# Phage head closure protein and a three-helix minibinder: the interface, swap by swap

The target is the phage head closure protein from Bacillus infantis, possibly a single domain of it.

Target sequence: MNDILLFPSIVTVEDDLGQTEEIETYSNRVFCEKRPIAQTEFYQAGQAGIKPSRLLVVSVFDYSSQEKLMYNGKEYSVYRIYERPDDKVELYCEVRAGG

Starting design, an 86-residue minibinder: SSEEERRREIIRELDEQERKLEELVEEAGGNEAERERIEQAFKLLRAMKKKISDIEQMEKLLKILQEMVETVEEENEEEEEEEEEQ

Computed backbone of the complex, before any changes:
Amino acid sequence: MNDILLFPSIVTVEDDLGQTEEIETYSNRVFCEKRPIAQTEFYQAGQAGIKPSRLLVVSVFDYSSQEKLMYNGKEYSVYRIYERPDDKVELYCEVRAGG
Amino acid sequence: SSEEERRREIIRELDEQERKLEELVEEAGGNEAERERIEQAFKLLRAMKKKISDIEQMEKLLKILQEMVETVEEENEEEEEEEEEQ
């Protein structure tokens, strides 16, 4: 309930000549709740070659279709979502490995 | 004067972060996610070196850069390379 995840955001840096660069960083802090992953999720995701690692719940108002996030210092890909009737979104995540 | 001192301190710290990033690039190998984070840190570092006249913006960006580098350093230190004890 009182956990935090980070969504990507863009930092824009402008020099004195008006040239800009956009840097992606994890600075969008969002409240979340970690929930247990149901055993059926492991079976279904495994058939698609996906290994579920985290289920993170956020407010639907904080979710804008981000495809990756950072939680507890580890980067995750969002492979599936479920919008609950109570204005929450369940984010099903797998570890974003280097390969 | 005072702003100039703050700017010189930022430049010195950028040089240190650049050295750390150069080491992290070599250590990352084929870790694609880590390489992407290192590249974003380099991109920020290069943007800061071009010239930014707002010292408060520079200080804010420096903190962001330091956090980006620190996260990668902590992963690498934890992953490996404790020298063997005898």
């Amino acid at each position: 309930m009182n956990d935090i995840l980070l969504f990507p955001s863009i930092v824009t840096v402008e020099d004195d000549l008006g040239q800009t660069e956009e840097i992606e960083t994890y600075s969008n802090r969002v409240f979340c709740e970690k929930r247990p992953i149901a055993q059926t999720e492991f079976y279904q995701a495994g058939q698609a070659g996906i290994k579920p690692s985290r289920l993170l719940v956020v407010s639907v108002f904080d979710y804008s279709s981000q495809e990756k996030l950072m939680y507890n210092g580890k980067e995750y890909s969002v492979y599936r979502i479920y919008e609950r009737p109570d204005d929450k979104v369940e984010l099903y995540c797998e570890v974003r490995a280097g390969g | 004067s005072s702003e100039e001192e703050r700017r010189r301190e930022i430049i010195r710290e950028l040089d240190e972060q650049e050295r750390k990033l150069e080491e992290l690039v070599e250590e990352a190998g084929g870790n694609e996610a880590e390489r992407e984070r290192i590249e974003q840190a380099f991109k920020l570092l290069r943007a800061m070196k071009k010239k930014i006249s707002d010292i408060e913006q520079m200080e804010k960006l420096l903190k962001i850069l330091q956090e980006m580098v620190e996260t990668v350093e902590e992963e690498n230190e934890e992953e490996e390379e404790e020298e063997e004890e005898q």

Every structure here is computed, and every statement about binding is inferred from those models; nothing has been measured.

## The start of helix 2 and the target's C-terminal loop

The first variant is p.Ala33Phe. Ala33 sits near the start of the binder's helix 2, where its small side chain only grazes the target's Glu75, Ala97 and Gly98.

The p.Ala33Phe variant is predicted to associate with the target far more readily than the starting design, so Phe33 is carried forward. The new ring rests against the target's Arg96 and Ala97. Further along the binder, Ile52 now touches the target's Asp15, Met68 reaches Ile23, and the backbone of Ser53 hydrogen-bonds to Asp16. The likely reason is size: a broad aromatic ring covers surface that alanine leaves open.

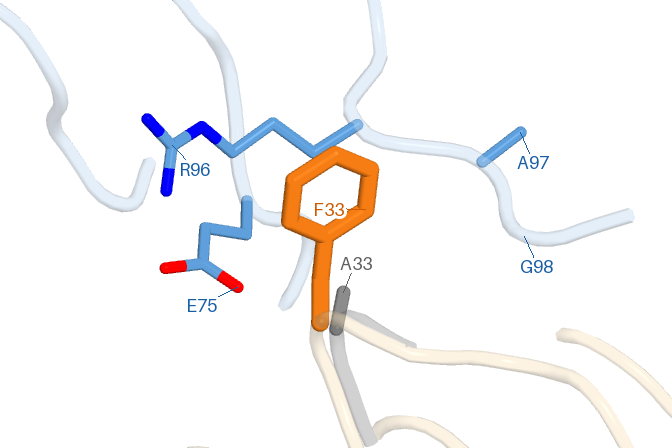
Close-up of p.Ala33Phe, with the old side chain gray, the new one orange, and the target's Glu75, Arg96, Ala97 and Gly98 blue. Throughout, dashed lines are the polar contacts of just the one model drawn; the description keeps to bonds found in a majority of the models.

## Helix 2 beside the strand at Glu24

The next variant is p.Gln40Asn, in the middle of helix 2. In the working design, the Gln40 side chain hydrogen-bonds to the backbone of the target's Glu24 and also lies against that residue.

The likely effect of p.Gln40Asn is that predicted binding gets weaker, and Gln40 stays. Asn40 keeps the hydrogen bond but loses the contact with the Glu24 side chain, and Met68 no longer touches the target's Ile23. Asparagine carries the same amide on a shorter side chain, so it probably fills the space less well.

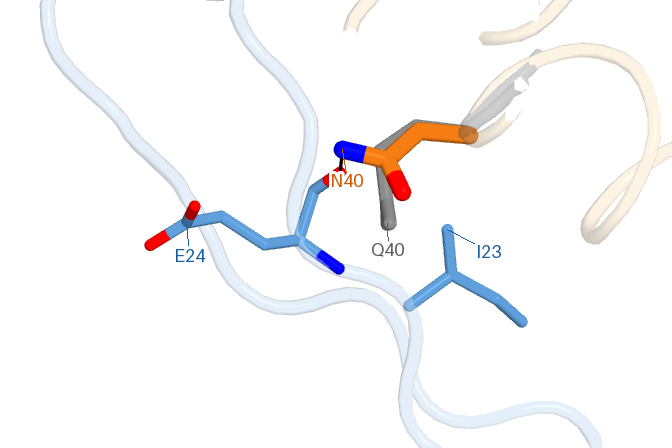
Close-up of p.Gln40Asn near the target's Ile23 and Glu24, with the old binder laid onto the new pose.

## Helix 3 beside the Gly73 turn

The variant p.Glu75Ala moves to helix 3. The binder's Glu75 sits loosely beside the target's Gly73, Lys74 and Glu75.

Binding-wise, the p.Glu75Ala variant is predicted to be badly impaired, and Glu75 stays. Ala75 holds no lasting contact with the target. Elsewhere, Lys43 gains a contact with the target's Glu21, while Ala47 loses its own contact there, Lys50 loses its salt bridge to the same residue, and Ile52 leaves Asp15. Alanine is probably too short to reach the target here, though that alone hardly explains the more distant losses.

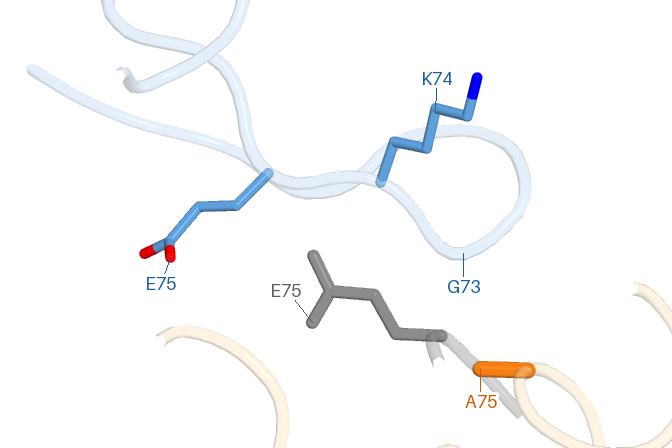
Close-up of p.Glu75Ala beside the target's Gly73, Lys74 and Glu75.

## Positions 36 and 25, at the edge of the contact and behind it

The variant p.Glu36Arg returns to helix 2. Glu36 makes no lasting contact with the target, but its neighbor Arg37 forms a salt bridge with the target's Glu75.

The p.Glu36Arg variant is predicted to associate less readily than the working design, which keeps Glu36. The binder shifts on the target. Arg36 forms salt bridges with the target's Glu24 and Glu75 and touches Gly99, hydrogen-bonding to its backbone, but it also comes close to the like-charged Lys68. Arg37 loses its salt bridge, and Phe33 leaves Arg96 and Ala97 for Tyr26, Met70 and Glu75. The new charge pairs probably don't repay the disturbed contacts around them.

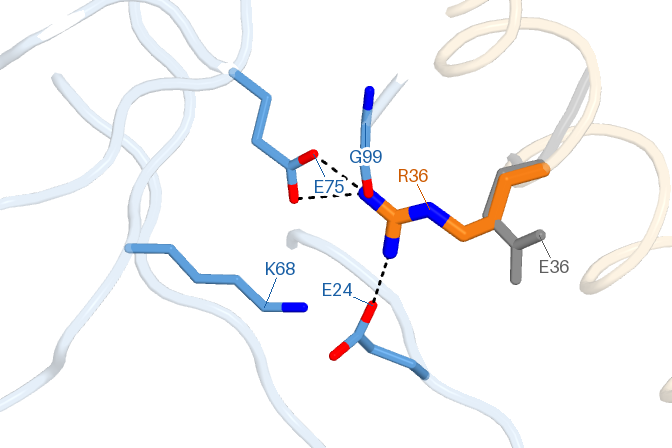
Close-up of p.Glu36Arg near the target's Glu24, Lys68, Glu75 and Gly99, with the old binder laid onto the new pose.

The variant p.Val25Met changes helix 1, where Val25 has no lasting contact with the target.

The likely effect of p.Val25Met is that predicted binding gets weaker, and Val25 stays. Met25 doesn't touch the target either. The losses are remote: Lys50's salt bridge to the target's Glu21, Ile52's contact with Asp15, and the hydrogen bond from Ser53's backbone to Asp16. The contacts don't show how a swap at position 25 leads to them.

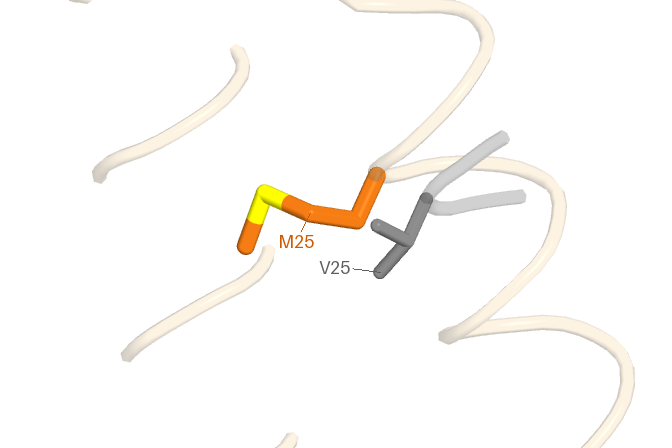
Close-up of p.Val25Met, where no target residue is close enough to be drawn.

## Both ends of the helix 2 contact

The next variant makes two swaps at once, p.Phe33Tyr + p.Ala47Leu. Phe33 lies against the target's Arg96 and Ala97. Ala47, more than three helical turns further along, touches Val13 and Glu21.

Binding-wise, the p.Phe33Tyr + p.Ala47Leu variant is predicted to be improved, and both swaps are carried forward. Tyr33 keeps the contacts with Arg96 and Ala97, and Leu47 rests on Glu21. Lys43 now also touches Glu21, and the binder's Glu75 touches the target's Gly73, while Lys50 loses its salt bridge to Glu21. Tyrosine adds a polar hydroxyl and leucine adds nonpolar bulk, and either could help; made together, they can't be credited separately.

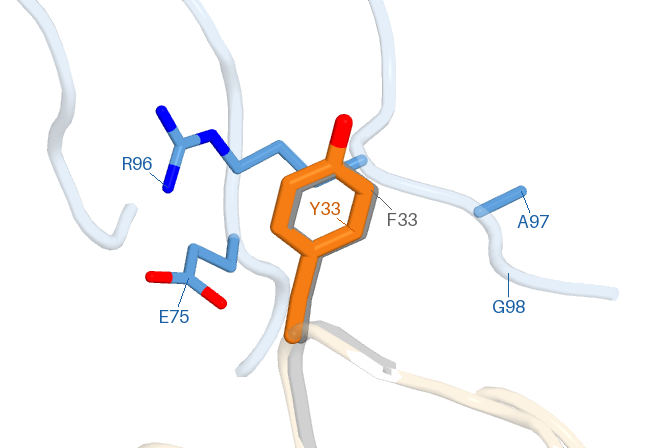
Close-up of p.Phe33Tyr near the target's Glu75, Arg96, Ala97 and Gly98.

## The middle of helix 2 over Ile23 and Glu24

The variant p.Leu44His replaces a nonpolar residue that lies against the target's Ile23.

The p.Leu44His variant is predicted to associate far less readily than the working design, and Leu44 stays. The modelling doesn't settle on a reliable arrangement for this complex, so His44's contacts can't be read. A plausible reason is polarity, since histidine is a poorer match than leucine for a greasy isoleucine.

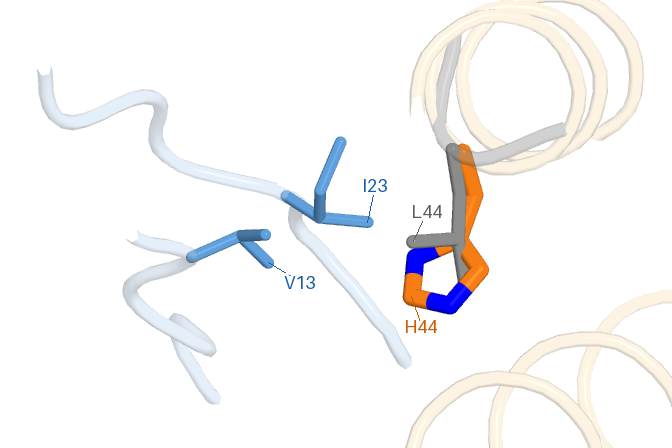
Close-up of p.Leu44His near the target's Val13 and Ile23, with the variant laid onto the earlier design's pose.

The swap p.Gln40Asn is made again, now alongside Tyr33 and Leu47. Gln40 still touches the target's Glu24 and hydrogen-bonds to its backbone.

The likely effect of p.Gln40Asn is that predicted binding again gets weaker, and Gln40 stays. This time Asn40 loses the hydrogen bond as well, and only brushes Ile23 and Glu24. The shorter side chain remains the likely reason.

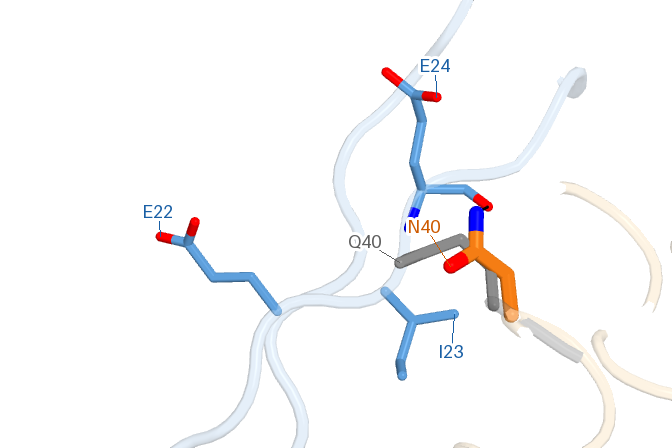
Close-up of p.Gln40Asn near the target's Glu22, Ile23 and Glu24.

The swap p.Glu36Arg also returns in this design, where Glu36 again makes no lasting contact and Arg37 holds the salt bridge with the target's Glu75.

Binding-wise, the p.Glu36Arg variant is predicted to be impaired, and Glu36 stays. Arg36 takes over the salt bridge with Glu75, and Arg37 loses it. Tyr33 moves off the side chain of Arg96 to touch Lys74 and Glu75, hydrogen-bonding to the backbone of Arg96, and Asn31 loses its contact with Gly98. One charge pair seems simply to replace another, at a cost to the neighboring contacts.

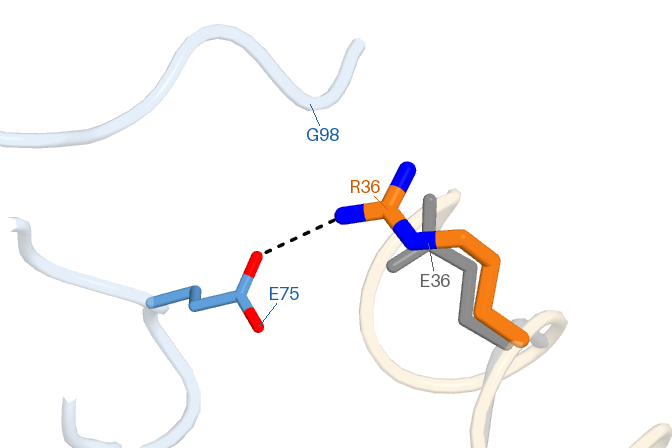
Close-up of p.Glu36Arg near the target's Glu75 and Gly98, with the old binder laid onto the new pose.

## Position 75 and its neighbor across the groove, Arg37

The variant p.Glu75Leu returns to helix 3, where the binder's Glu75 touches the target's Gly73.

The p.Glu75Leu variant is predicted to associate more readily than the working design, and Leu75 is carried forward. It reaches the target's Met70, Lys74 and Glu75. Arg37 trades its salt bridge with Glu75 for one with Glu24, adds a hydrogen bond to Glu24's backbone, and comes near the like-charged Lys68. Leucine probably helps through nonpolar bulk, which suits Met70 and which alanine lacks.

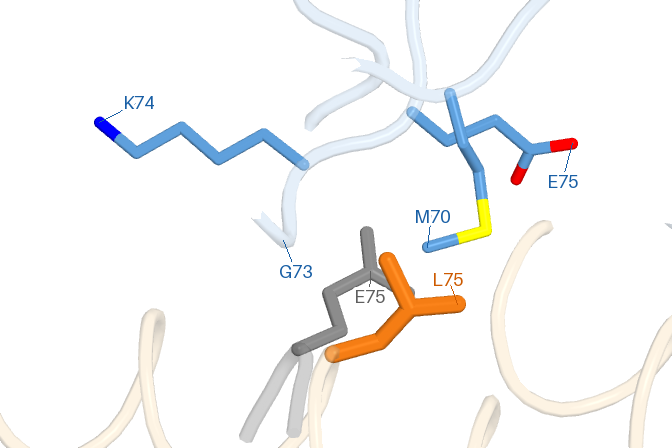
Close-up of p.Glu75Leu near the target's Met70, Gly73, Lys74 and Glu75.

The variant p.Arg37Gln tests that arginine directly. Arg37 now pairs with the target's Glu24 by salt bridge and backbone hydrogen bond, lies against Tyr26, and sits close to Lys68.

The likely effect of p.Arg37Gln is that predicted binding gets much weaker, and Arg37 stays. Gln37 keeps only the contact with Tyr26. Glutamine is uncharged, so it can't form the salt bridge with Glu24, and here it doesn't recover the hydrogen bond.

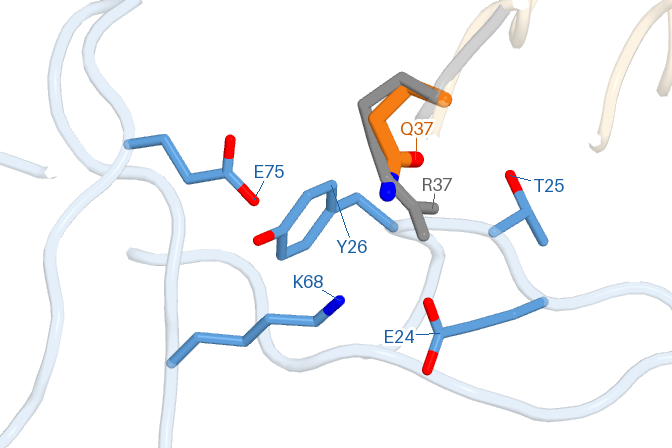
Close-up of p.Arg37Gln near the target's Glu24, Thr25, Tyr26, Lys68 and Glu75.

The next variant pairs p.Glu36Arg + p.Glu79Ala. Glu36 now brushes the target's Arg96, while Glu79, on helix 3, makes no lasting contact.

Binding-wise, the p.Glu36Arg + p.Glu79Ala variant is predicted to be badly impaired, and neither swap is kept. Neither new residue holds the target. Asn31 loses Gly98, Arg37 loses its hydrogen bond to Glu24's backbone, and Leu75 loses Lys74, while Tyr33 gains Glu75. Arg36 places a positive charge near Arg96, which may contribute, but the two swaps aren't separated here.

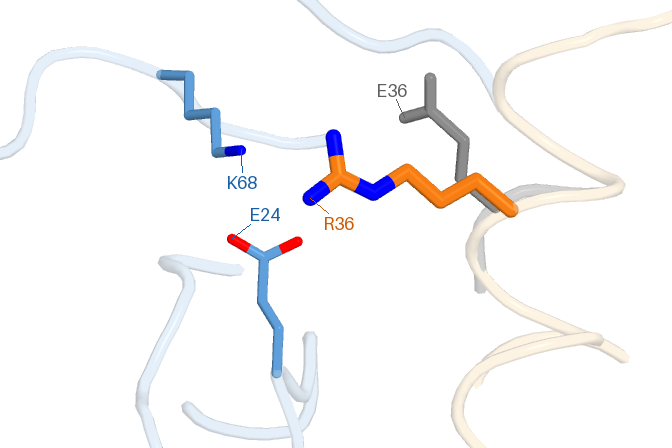
Close-up of p.Glu36Arg near the target's Glu24 and Lys68, with the old binder laid onto the new pose.

## From Gln40 to the end of helix 2

The next variant combines p.Gln40Asn + p.Lys51Gly. Gln40 keeps its usual hold on Glu24. Lys51, near the end of helix 2, forms a backbone-to-backbone hydrogen bond with the target's Asp16.

The p.Gln40Asn + p.Lys51Gly variant is predicted to associate far less readily than the working design, and neither swap is kept. Asn40 retains the hydrogen bond but not the side-chain contact, and Gly51 is left only grazing Asp16. Leu47 gains Ile23 and Leu75 gains Ala97, but Asn31, Tyr33 and Ile52 lose Gly98, Ala97 and Asp15 respectively. Glycine's flexibility may loosen the end of the helix, though the share owed to each swap is unknown.

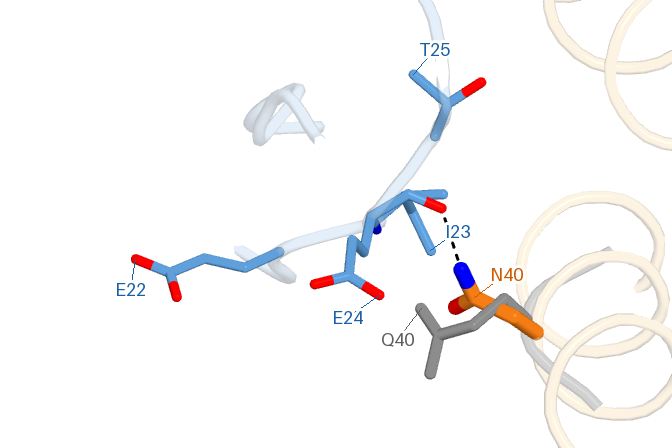
Close-up of p.Gln40Asn near the target's Glu22, Ile23, Glu24 and Thr25.

## Tyr33 and Glu36 at the C-terminal loop

The variant p.Tyr33Phe removes a single hydroxyl. Tyr33 lies against the target's Arg96 and Ala97.

The likely effect of p.Tyr33Phe is that predicted binding gets much weaker, and Tyr33 stays. Phe33 leaves the loop for Tyr26, Met70, Gly73 and Glu75, while Leu75 loses Lys74 and Glu75, and Glu78 loses Lys74. Without the polar hydroxyl, the ring probably favors the greasier surface around Met70, the same surface Leu75 uses.

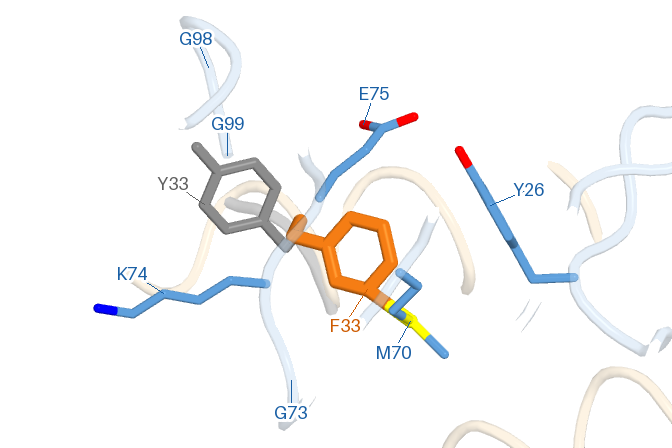
Close-up of p.Tyr33Phe near the target's Tyr26, Met70, Gly73, Lys74, Glu75, Gly98 and Gly99, with the old binder laid onto the new pose.

The swap p.Glu36Arg is now made alone in the design that carries Leu75. Glu36 brushes the target's Arg96.

Binding-wise, the p.Glu36Arg variant is predicted to be badly impaired, and Glu36 stays. Arg36 forms a salt bridge with Glu75, and Arg37 is no longer close to Lys68, yet Asn31 loses Gly98 and Tyr33 loses Ala97. The added charge pair again seems too little to offset losses at the loop.

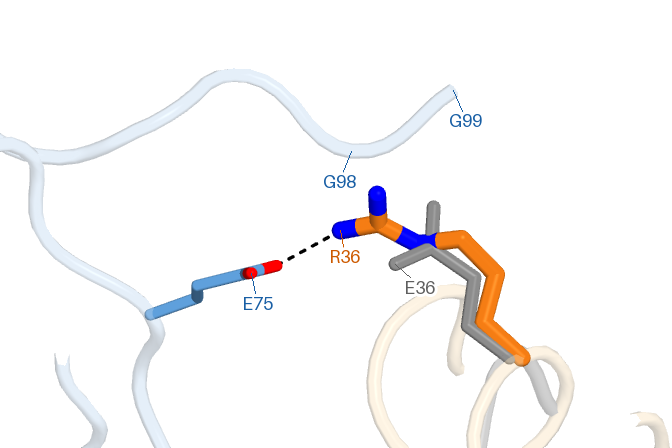
Close-up of p.Glu36Arg near the target's Glu75, Gly98 and Gly99, with the old binder laid onto the new pose.

## The polar ends of helix 2

The last variant is p.Glu32Gln + p.Lys51Asn. Glu32 makes no lasting contact, and Lys51 holds Asp16 backbone to backbone.

The p.Glu32Gln + p.Lys51Asn variant is predicted to associate about as readily as the working design, which stays as it is. Gln32 also makes no lasting contact. Asn51 keeps the backbone hydrogen bond and adds a contact with Asp15. Since the main hydrogen bond here comes from the backbone, the side chain probably matters less.

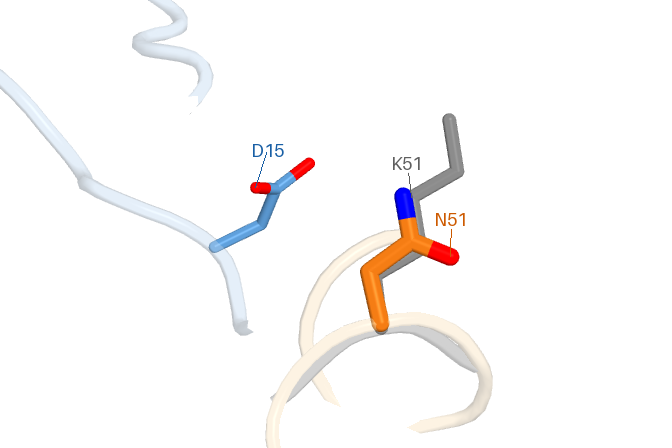
Close-up of p.Lys51Asn near the target's Asp15.

## The design that remains

The best design carries p.Ala33Tyr + p.Ala47Leu + p.Glu75Leu relative to the start, and is predicted to bind far more strongly than it.

Final design: SSEEERRREIIRELDEQERKLEELVEEAGGNEYERERIEQAFKLLRLMKKKISDIEQMEKLLKILQEMVETVEELNEEEEEEEEEQ

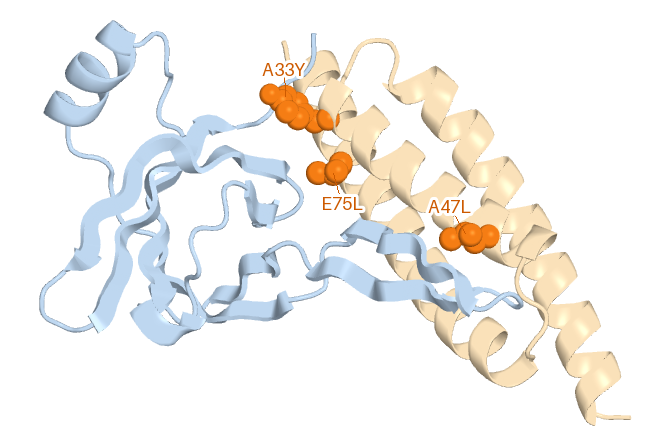
The whole final complex, with the target pale blue, the binder pale orange, and the side chains that differ from the start shown as orange spheres.

## What this target wants from a binder

The predictions favor a helix 2 that spans the target from its C-terminal loop to Asp16, with helix 3 covering the turn at Gly73 to Glu75.

At position 33, they favor a large aromatic residue against Arg96 and Ala97. Phenylalanine is a large gain over alanine, but once Leu75 is present, tyrosine is clearly preferred. At position 37, a positive charge suits the acidic Glu24 and Glu75, and neutral glutamine does not replace it. At position 40, glutamine's length matters as well as its amide: asparagine is predicted to be worse alone in two designs, and worse again when combined with p.Lys51Gly.

Position 44 calls for a nonpolar side chain over Ile23. Leucine at position 47 is compatible with the best design, but its own contribution was never separated from that of Tyr33. Position 75 favors leucine, with enough nonpolar bulk to reach Met70 and Lys74; alanine falls short. At position 51, keeping the backbone bond to Asp16 appears to matter more than keeping lysine, and glycine is best avoided, with the caution that both swaps there came with another.

Arginine at position 36 is the clearest thing to avoid. It is predicted to weaken binding in every design that receives it, even when it forms new salt bridges, and each time contacts at the C-terminal loop are lost. An added charge pair is worth little if it disturbs the residues already holding that loop. Position 25 carries a related warning: a residue that never touches the target can still matter, for reasons the contacts don't reveal.